User: The target is an ANTAR domain-containing protein from Mycobacteriaceae.

Target sequence: MKVESSGSPAPLLDPVEGDTRTQAEVSEQARITAAVAEIAESRAAIEQAKGMLMMVYGIDEDTAFGLLRWQSQHHNVKLRLMAEQVRTDFTEASRVRPAVDRRTYDELFVTAHTRTGTPVMTDTVAEMAEHMTAVSTEA

Starting minibinder sequence: SKKKKMEALQKFAAEYSPFIPVEVAPGETVEVGKDGTIVTIKAEALSDNKLAVIQTLKDDRVTITVTDTFTAKEDGDDITLTAKGTMTVEN

Predicted structure:
Amino acid sequence: MKVESSGSPAPLLDPVEGDTRTQAEVSEQARITAAVAEIAESRAAIEQAKGMLMMVYGIDEDTAFGLLRWQSQHHNVKLRLMAEQVRTDFTEASRVRPAVDRRTYDELFVTAHTRTGTPVMTDTVAEMAEHMTAVSTEA
Amino acid sequence: SKKKKMEALQKFAAEYSPFIPVEVAPGETVEVGKDGTIVTIKAEALSDNKLAVIQTLKDDRVTITVTDTFTAKEDGDDITLTAKGTMTVEN
Repeated sequence: MKVESSGSPAPLLDPVEGDTRTQAEVSEQARITAAVAEIAESRAAIEQAKGMLMMVYGIDEDTAFGLLRWQSQHHNVKLRLMAEQVRTDFTEASRVRPAVDRRTYDELFVTAHTRTGTPVMTDTVAEMAEHMTAVSTEA
Repeated sequence: SKKKKMEALQKFAAEYSPFIPVEVAPGETVEVGKDGTIVTIKAEALSDNKLAVIQTLKDDRVTITVTDTFTAKEDGDDITLTAKGTMTVEN
């Protein structure tokens, strides 16, 4: 007979005061939890769109966000919806007509594992990009 | 007042700048550069309730230009601020 710790209810006995919440309070917590999840999903789309803008235009994170926000405000579109549309459009456009030269990034991506934990040397990355571009224009 | 509306427009333009949140007075130009990127913000008063702001971000790969017109309108005790503008990107 396993008479194990009747301490299983201990987690319920460690809560702060007021853990005997009413049904209304439990429902309110569920709504708060859902709202937090929706905010997190909205932020993910914004970060993804920022990354796409950074890559396509060669701009930093703050500028990419500024452009998204400017578009959102001037067209009265929620920032999340603007970001989702950018993500959708840029993904489709890259399938049809890539905005960037893939050869510039293929070696960087394939070898990224060798540089984790060591800062990327800016001159080295720039030299690789310039070499790849120069070879392309000669072809 | 004229002064109050213009100050509100300068603050509004800085708050919604896509590049840097800097207030620029009418007739002034601000230039900020770092690591090969230059941001230029130029402001001109079009009237006592309209401010034109032209902002350019430029580096060796891209030029982004945002041209905005901000309008302030008094509505009772409140000031309503609106913006119209265009953006161009050149690679």

Reply: All structures and binding outcomes discussed here are computed predictions, not experimental measurements.

User: Suppose the first round puts D68A into the binder. Would that be an upgrade for binding?

Reply: No, a predicted downgrade. D68, on the binder's fourth strand, hydrogen-bonds to W70 and H74 on a target helix and also rests against W70. Alanine can make neither bond, which probably explains the loss. The starting design remains the current lead.

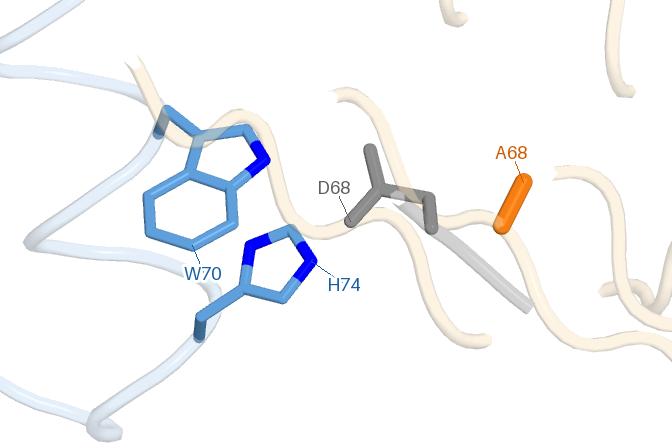
D68A overlaid on the lead's pose near target W70 and H74, with the old side chain gray, the new one orange and target residues blue. Here and below, any dashes link polar atoms that lie close in one sampled model; the discussion ignores those that don't recur across predictions.

User: Does G85Y/N91L hurt or help binding?

Reply: It is predicted to hurt. In the binder, G85 on strand 5 only grazes target W70 and H74, while loop residue N91 grazes target V56 and Y57. The variant cannot be placed reliably. Tyrosine may be too bulky for the glycine site, but either substitution could be responsible.

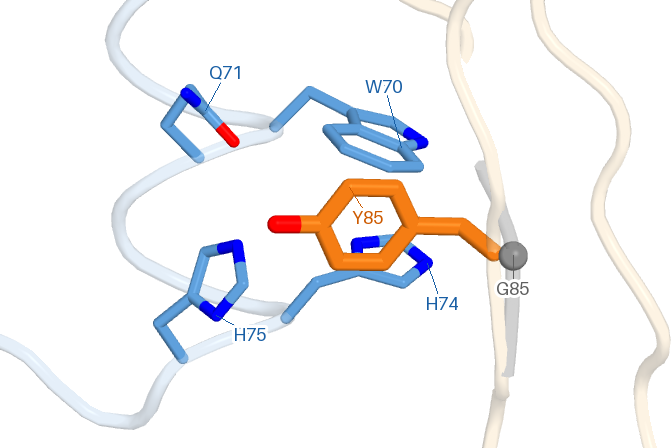
G85Y overlaid on the lead's pose, with target W70, Q71, H74 and H75.

User: Is P18H/R61L/V66E worth pursuing?

Reply: No, it is expected to bind worse. The binder's loop residue P18 nestles against target G66, L67 and W70, and its V66, on strand 4, also meets W70. Binder R61 has no consistent partner. Polar or charged replacements plausibly suit this hydrophobic patch poorly.

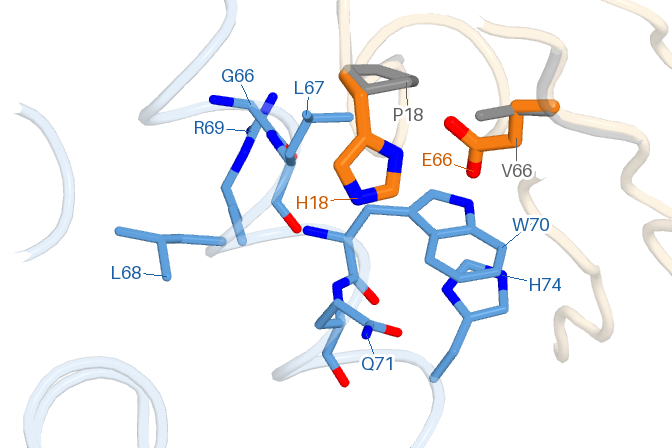
P18H/V66E overlaid on the lead's pose, with target G66 through Q71 and H74.

User: Would S17D/V62A bind more weakly than the current lead, or more strongly?

Reply: More weakly, by prediction. Binder S17, in a loop, hydrogen-bonds through the backbone to target R69, and binder V62 on strand 4 brushes target Y57 and I59. A backbone bond could survive a side-chain swap, so these contacts offer no clear explanation.

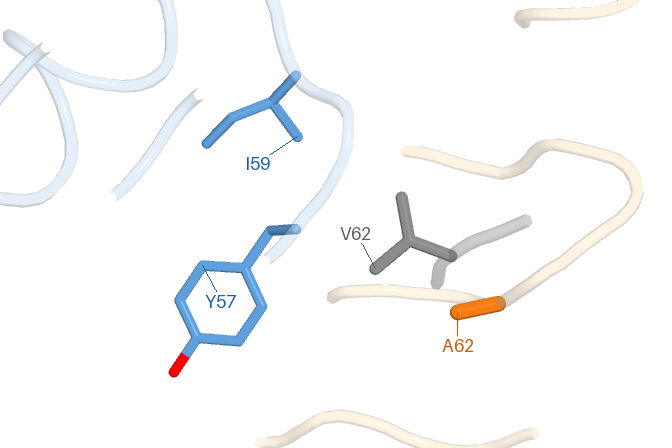
V62A overlaid on the lead's pose, with target Y57 and I59.

User: Would E15G/V66Y be expected to raise or lower binding?

Reply: Lower it, most likely. Binder E15 hardly reaches target R69, but glycine could loosen the first helix, where it sits. Tyrosine could also crowd target W70, against which the smaller binder V66 fits. This round cannot separate the two effects.

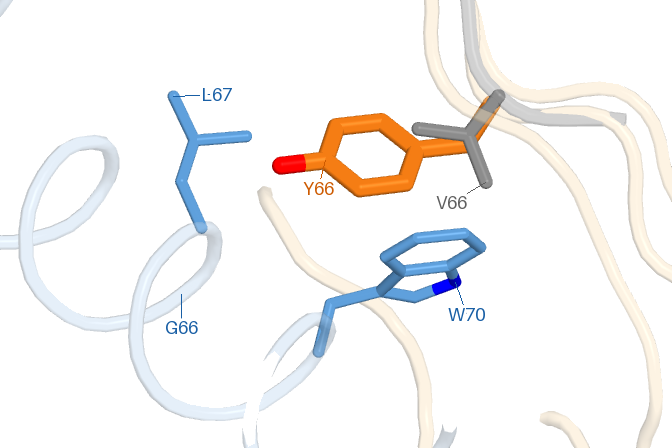
V66Y overlaid on the lead's pose, with target G66, L67 and W70.

User: Is Y16S/P18T/F19Y affinity-enhancing, affinity-reducing or neutral?

Reply: Affinity-reducing, as modelled. Binder Y16, on helix 1, lies against target Q73. In the following loop, P18 covers target G66, L67 and W70, and F19 meets target T63. Shrinking the first side chain and adding hydroxyls to the others may erode this stretch of packing.

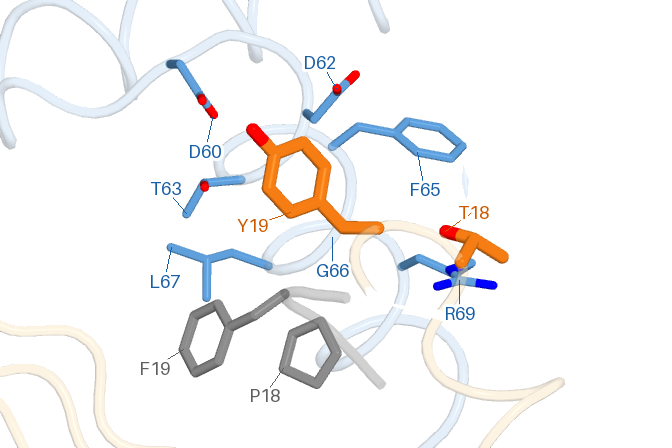
P18T/F19Y overlaid on the lead's pose, with target residues including T63, G66 and L67.

User: Suppose the next round swaps in P18I/R61K. Is that an upgrade?

Reply: No, the prediction is a downgrade. R61K keeps the charge at a loop position without a steady contact, so suspicion falls on P18I, though it is not isolated. Isoleucine is hydrophobic too, which suggests that proline's compact, rigid ring matters against target G66, L67 and W70.

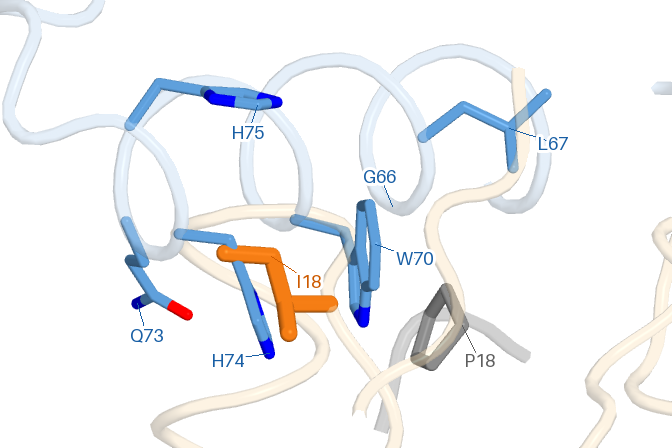
P18I overlaid on the lead's pose, with target residues including G66, L67 and W70.

User: Say whether L57Q/I64W/G85W hurts or helps.

Reply: It hurts predicted binding. Binder L57 on strand 3 contacts target T63, binder I64 on strand 4 contacts target L67, and binder G85 lies near target W70 and H74. Two tryptophans may overfill this face of the sheet, although no dependable bound structure shows that.

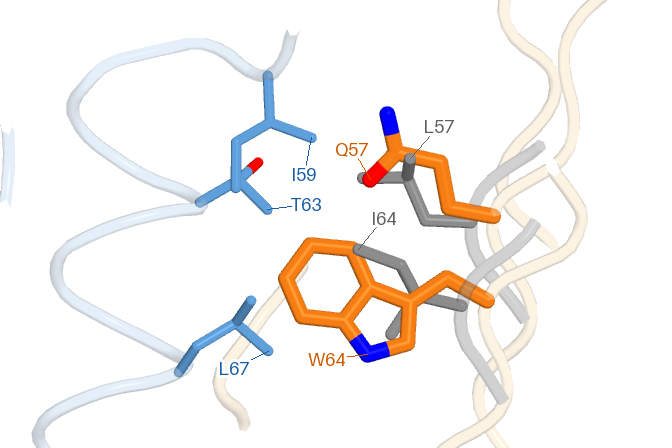
I64W/L57Q overlaid on the lead's pose, with target I59, T63 and L67.

User: Is A83H worth pursuing for binding?

Reply: No, its computed binding is worse. The methyl group of binder A83, on strand 5, sits against target H74. A larger, more polar imidazole ring presumably fits that spot less comfortably.

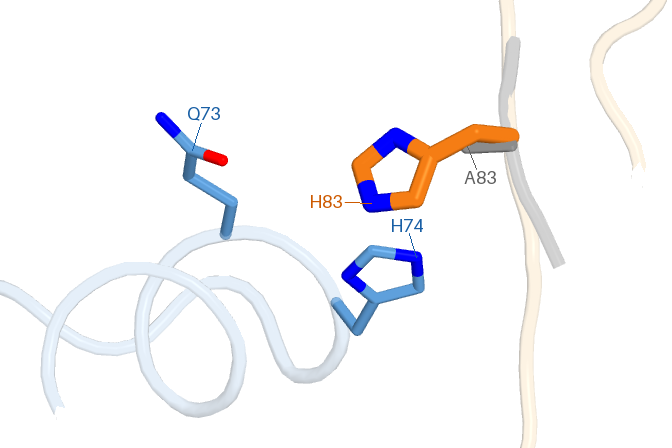
A83H overlaid on the lead's pose, with target Q73 and H74.

User: Would D68I/A83L/M87V be weaker or stronger than the current lead?

Reply: Weaker, the predictions suggest. Isoleucine cannot reproduce the hydrogen bonds from binder D68 to target W70 and H74. A83L adds bulk beside that histidine, and M87V shortens a strand 5 side chain that reaches target L67 and W70. Any of these could contribute.

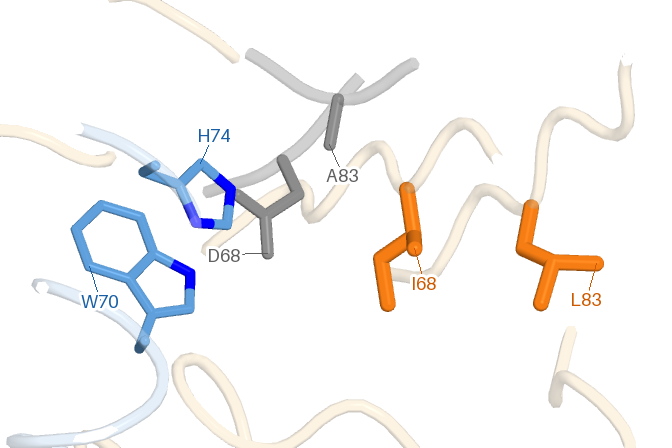
D68I/A83L overlaid on the lead's pose, with target W70 and H74.

User: Would Y16K/L57R raise or lower binding?

Reply: It is expected to raise it, and this variant replaces the starting design as the current lead. Binder K16 lies against target Q73, as tyrosine did. Binder R57 keeps leucine's contact with target T63, adds a hydrogen bond to it and reaches target I59. Both new side chains offer a long nonpolar stem with a charged tip, which may suit these partly polar sites, but neither earns the credit alone.

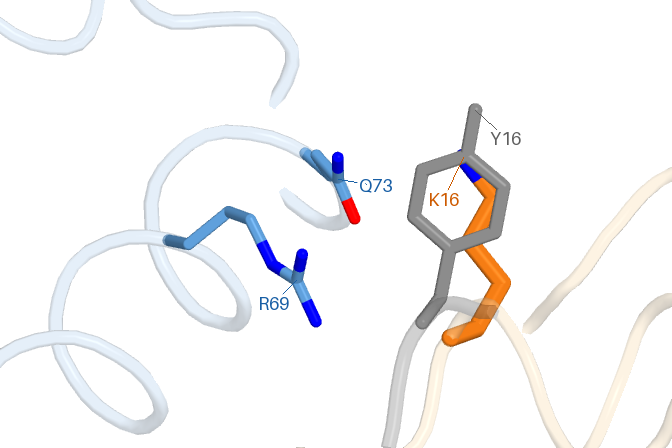
Y16K with target R69 and Q73.

User: How would you categorise the effect of Q55S/R57L on affinity?

Reply: As affinity-reducing in the prediction. Returning to leucine gives up the hydrogen bond from binder R57 to target T63. Binder Q55, also on strand 3, has no regular target contact, but shortening it could matter indirectly.

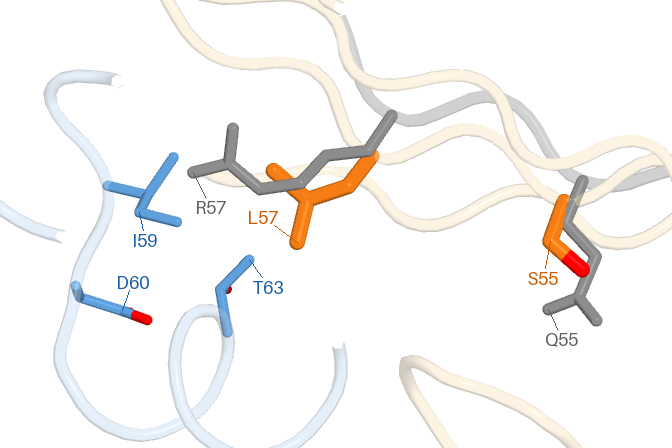
R57L/Q55S with target I59, D60 and T63.

User: Suppose A45E/G85S/M87L goes in. Would that be an upgrade?

Reply: No, a large predicted downgrade. Binder A45, on strand 2, makes no lasting target contact. G85S adds a side chain near target W70 and H74, and branched leucine may not follow methionine's path across target L67 and W70. The contacts do not explain why the drop is so steep.

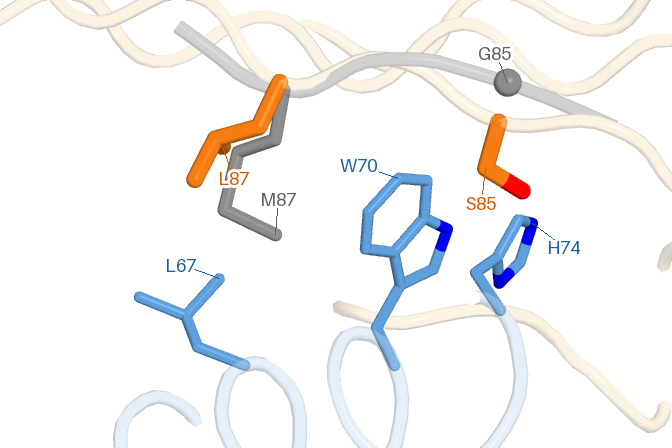
M87L/G85S overlaid on the lead's pose, with target L67, W70 and H74.

User: Does K58S/A72V/G85M help or hurt?

Reply: It hurts, as modelled. Neither binder K58 on strand 3 nor A72 on strand 4 steadily engages the target. Crowding of target W70 and H74 would fit every replacement of binder G85 so far, although each comes with other substitutions.

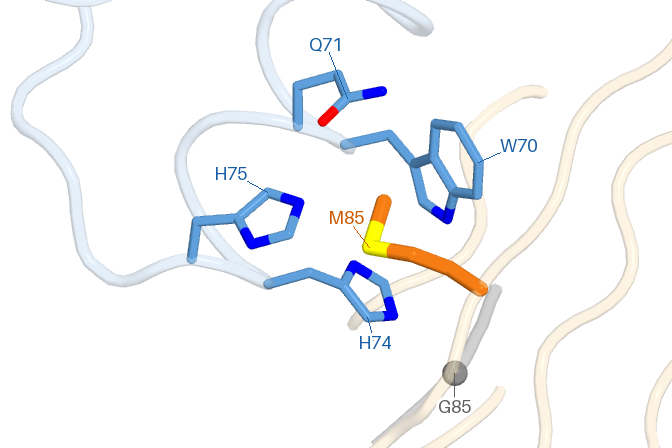
G85M with target W70, Q71, H74 and H75.

User: Is D68G worth pursuing?

Reply: No, it is predicted to bind far worse. Glycine removes the carboxylate that bonds to target W70 and H74, along with the packing against W70, and may also destabilise the binder's strand. Together with D68A, this points to the aspartate as an anchor.

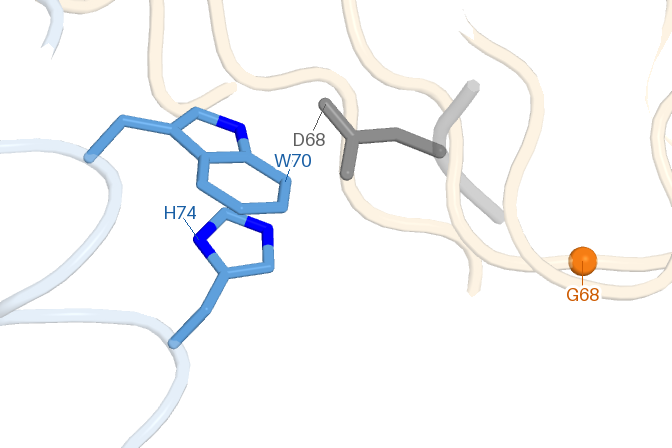
D68G overlaid on the lead's pose, with target W70 and H74.

User: Would V89I bind more weakly or more strongly?

Reply: Far more strongly, by prediction, so it joins Y16K/L57R in the current lead. Binder position 89, on strand 5, contacts target Y57 before and after. Isoleucine keeps valine's strand-friendly branching and adds one carbon, which probably fills the space against the aromatic ring better.

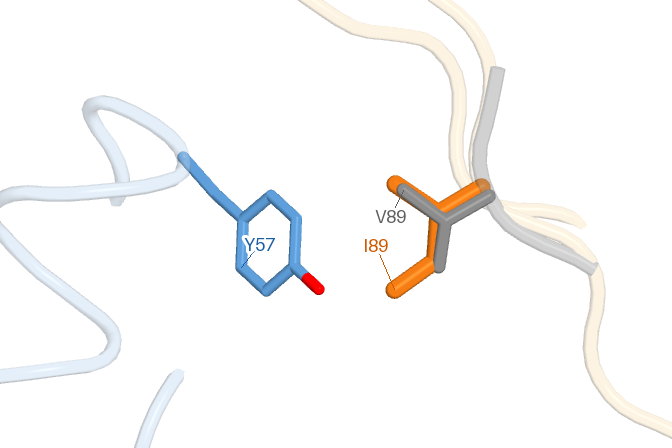
V89I with target Y57.

User: Relative to that lead, would D35N/D59N raise or lower binding?

Reply: It is expected to lower it sharply. Binder D35 sits in a loop without a stable target contact, and binder D59 on strand 3 only skims target G58. Two negative charges disappear, but those sparse contacts do not account for the loss.

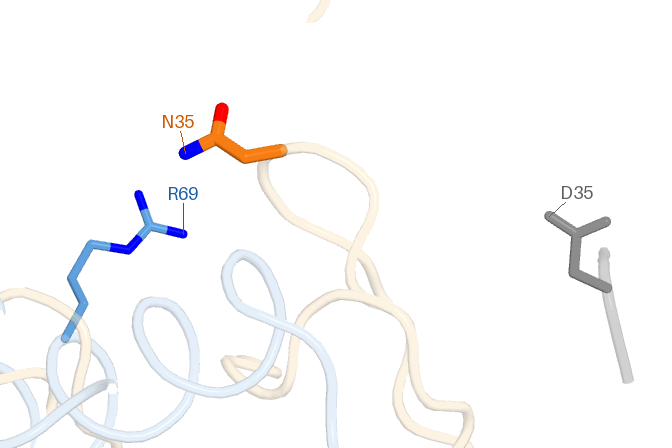
D35N overlaid on the lead's pose, with target R69.

User: Categorise D35N/R57L/D59N: affinity-enhancing, affinity-reducing or neutral.

Reply: Affinity-enhancing, as computed, and it becomes the current lead. Binder L57 loses arginine's hydrogen bond but rests against target I59 and T63. Binder N59 hydrogen-bonds to the backbone of target Y57 and G58, while N35 still has no steady partner. Elsewhere, binder R61 now bonds to the backbone of target M55 and leans on G58, and binder V62 settles against target Y57. Binder A83 loses its contact with target H74.

Only R57L separates this variant from the previous round's, so leucine is favored alongside these asparagines, despite losing when paired with Q55S. Perhaps the smaller side chain lets N59 and its neighbours approach the target backbone.

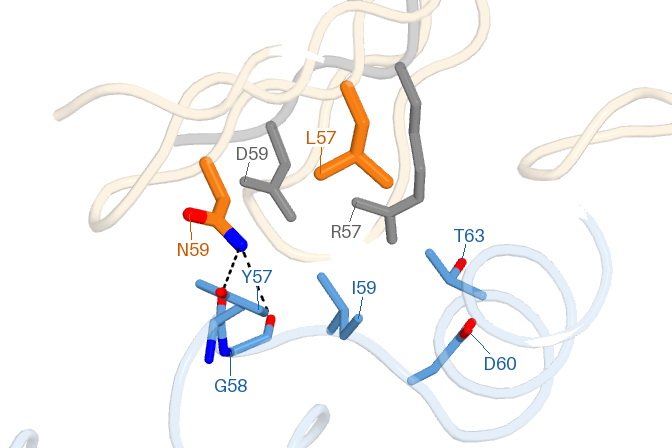
R57L/D59N with target Y57, G58, I59, D60 and T63.

User: Which design is best overall?

Reply: This last lead, with predicted binding far better than the start's. It carries Y16K/D35N/D59N/V89I, and position 57 is back to leucine.

Final sequence: SKKKKMEALQKFAAEKSPFIPVEVAPGETVEVGKNGTIVTIKAEALSDNKLAVIQTLKNDRVTITVTDTFTAKEDGDDITLTAKGTMTIEN

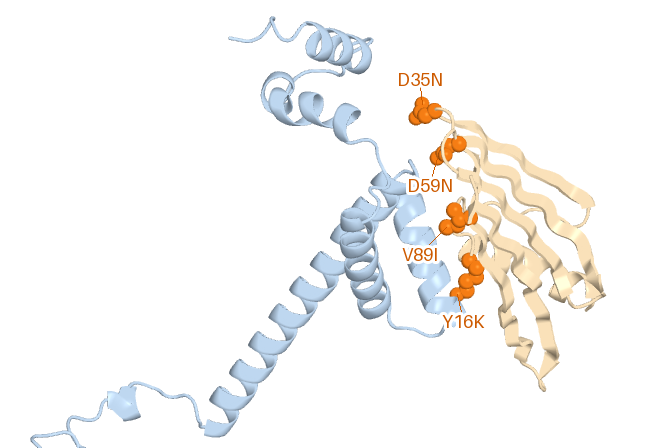
The final complex, with the target pale blue, the binder pale orange and side chains that differ from the start as orange spheres.

User: What does this target want from a binder?

Reply: The predictions favor closely fitted nonpolar side chains around target L67 and W70, supplied by binder P18, F19, I64, V66 and M87. Single substitutions give the clearest evidence: aspartate at binder position 68 to hydrogen-bond with target W70 and H74, and isoleucine at 89 against target Y57.

Polar contacts complete the modelled interface. Binder K16 bonds to target Q73 and S17 to target R69, while binder N59 and R61 engage the target backbone at M55, Y57 and G58. The D35N/D59N pair is favored with leucine at binder position 57 and disfavored with arginine there.

The predictions argue against removing binder D68 or enlarging A83. Less certainly, since these changes come only in combinations, they also discourage replacing binder P18, V66 or M87, or giving G85 a side chain.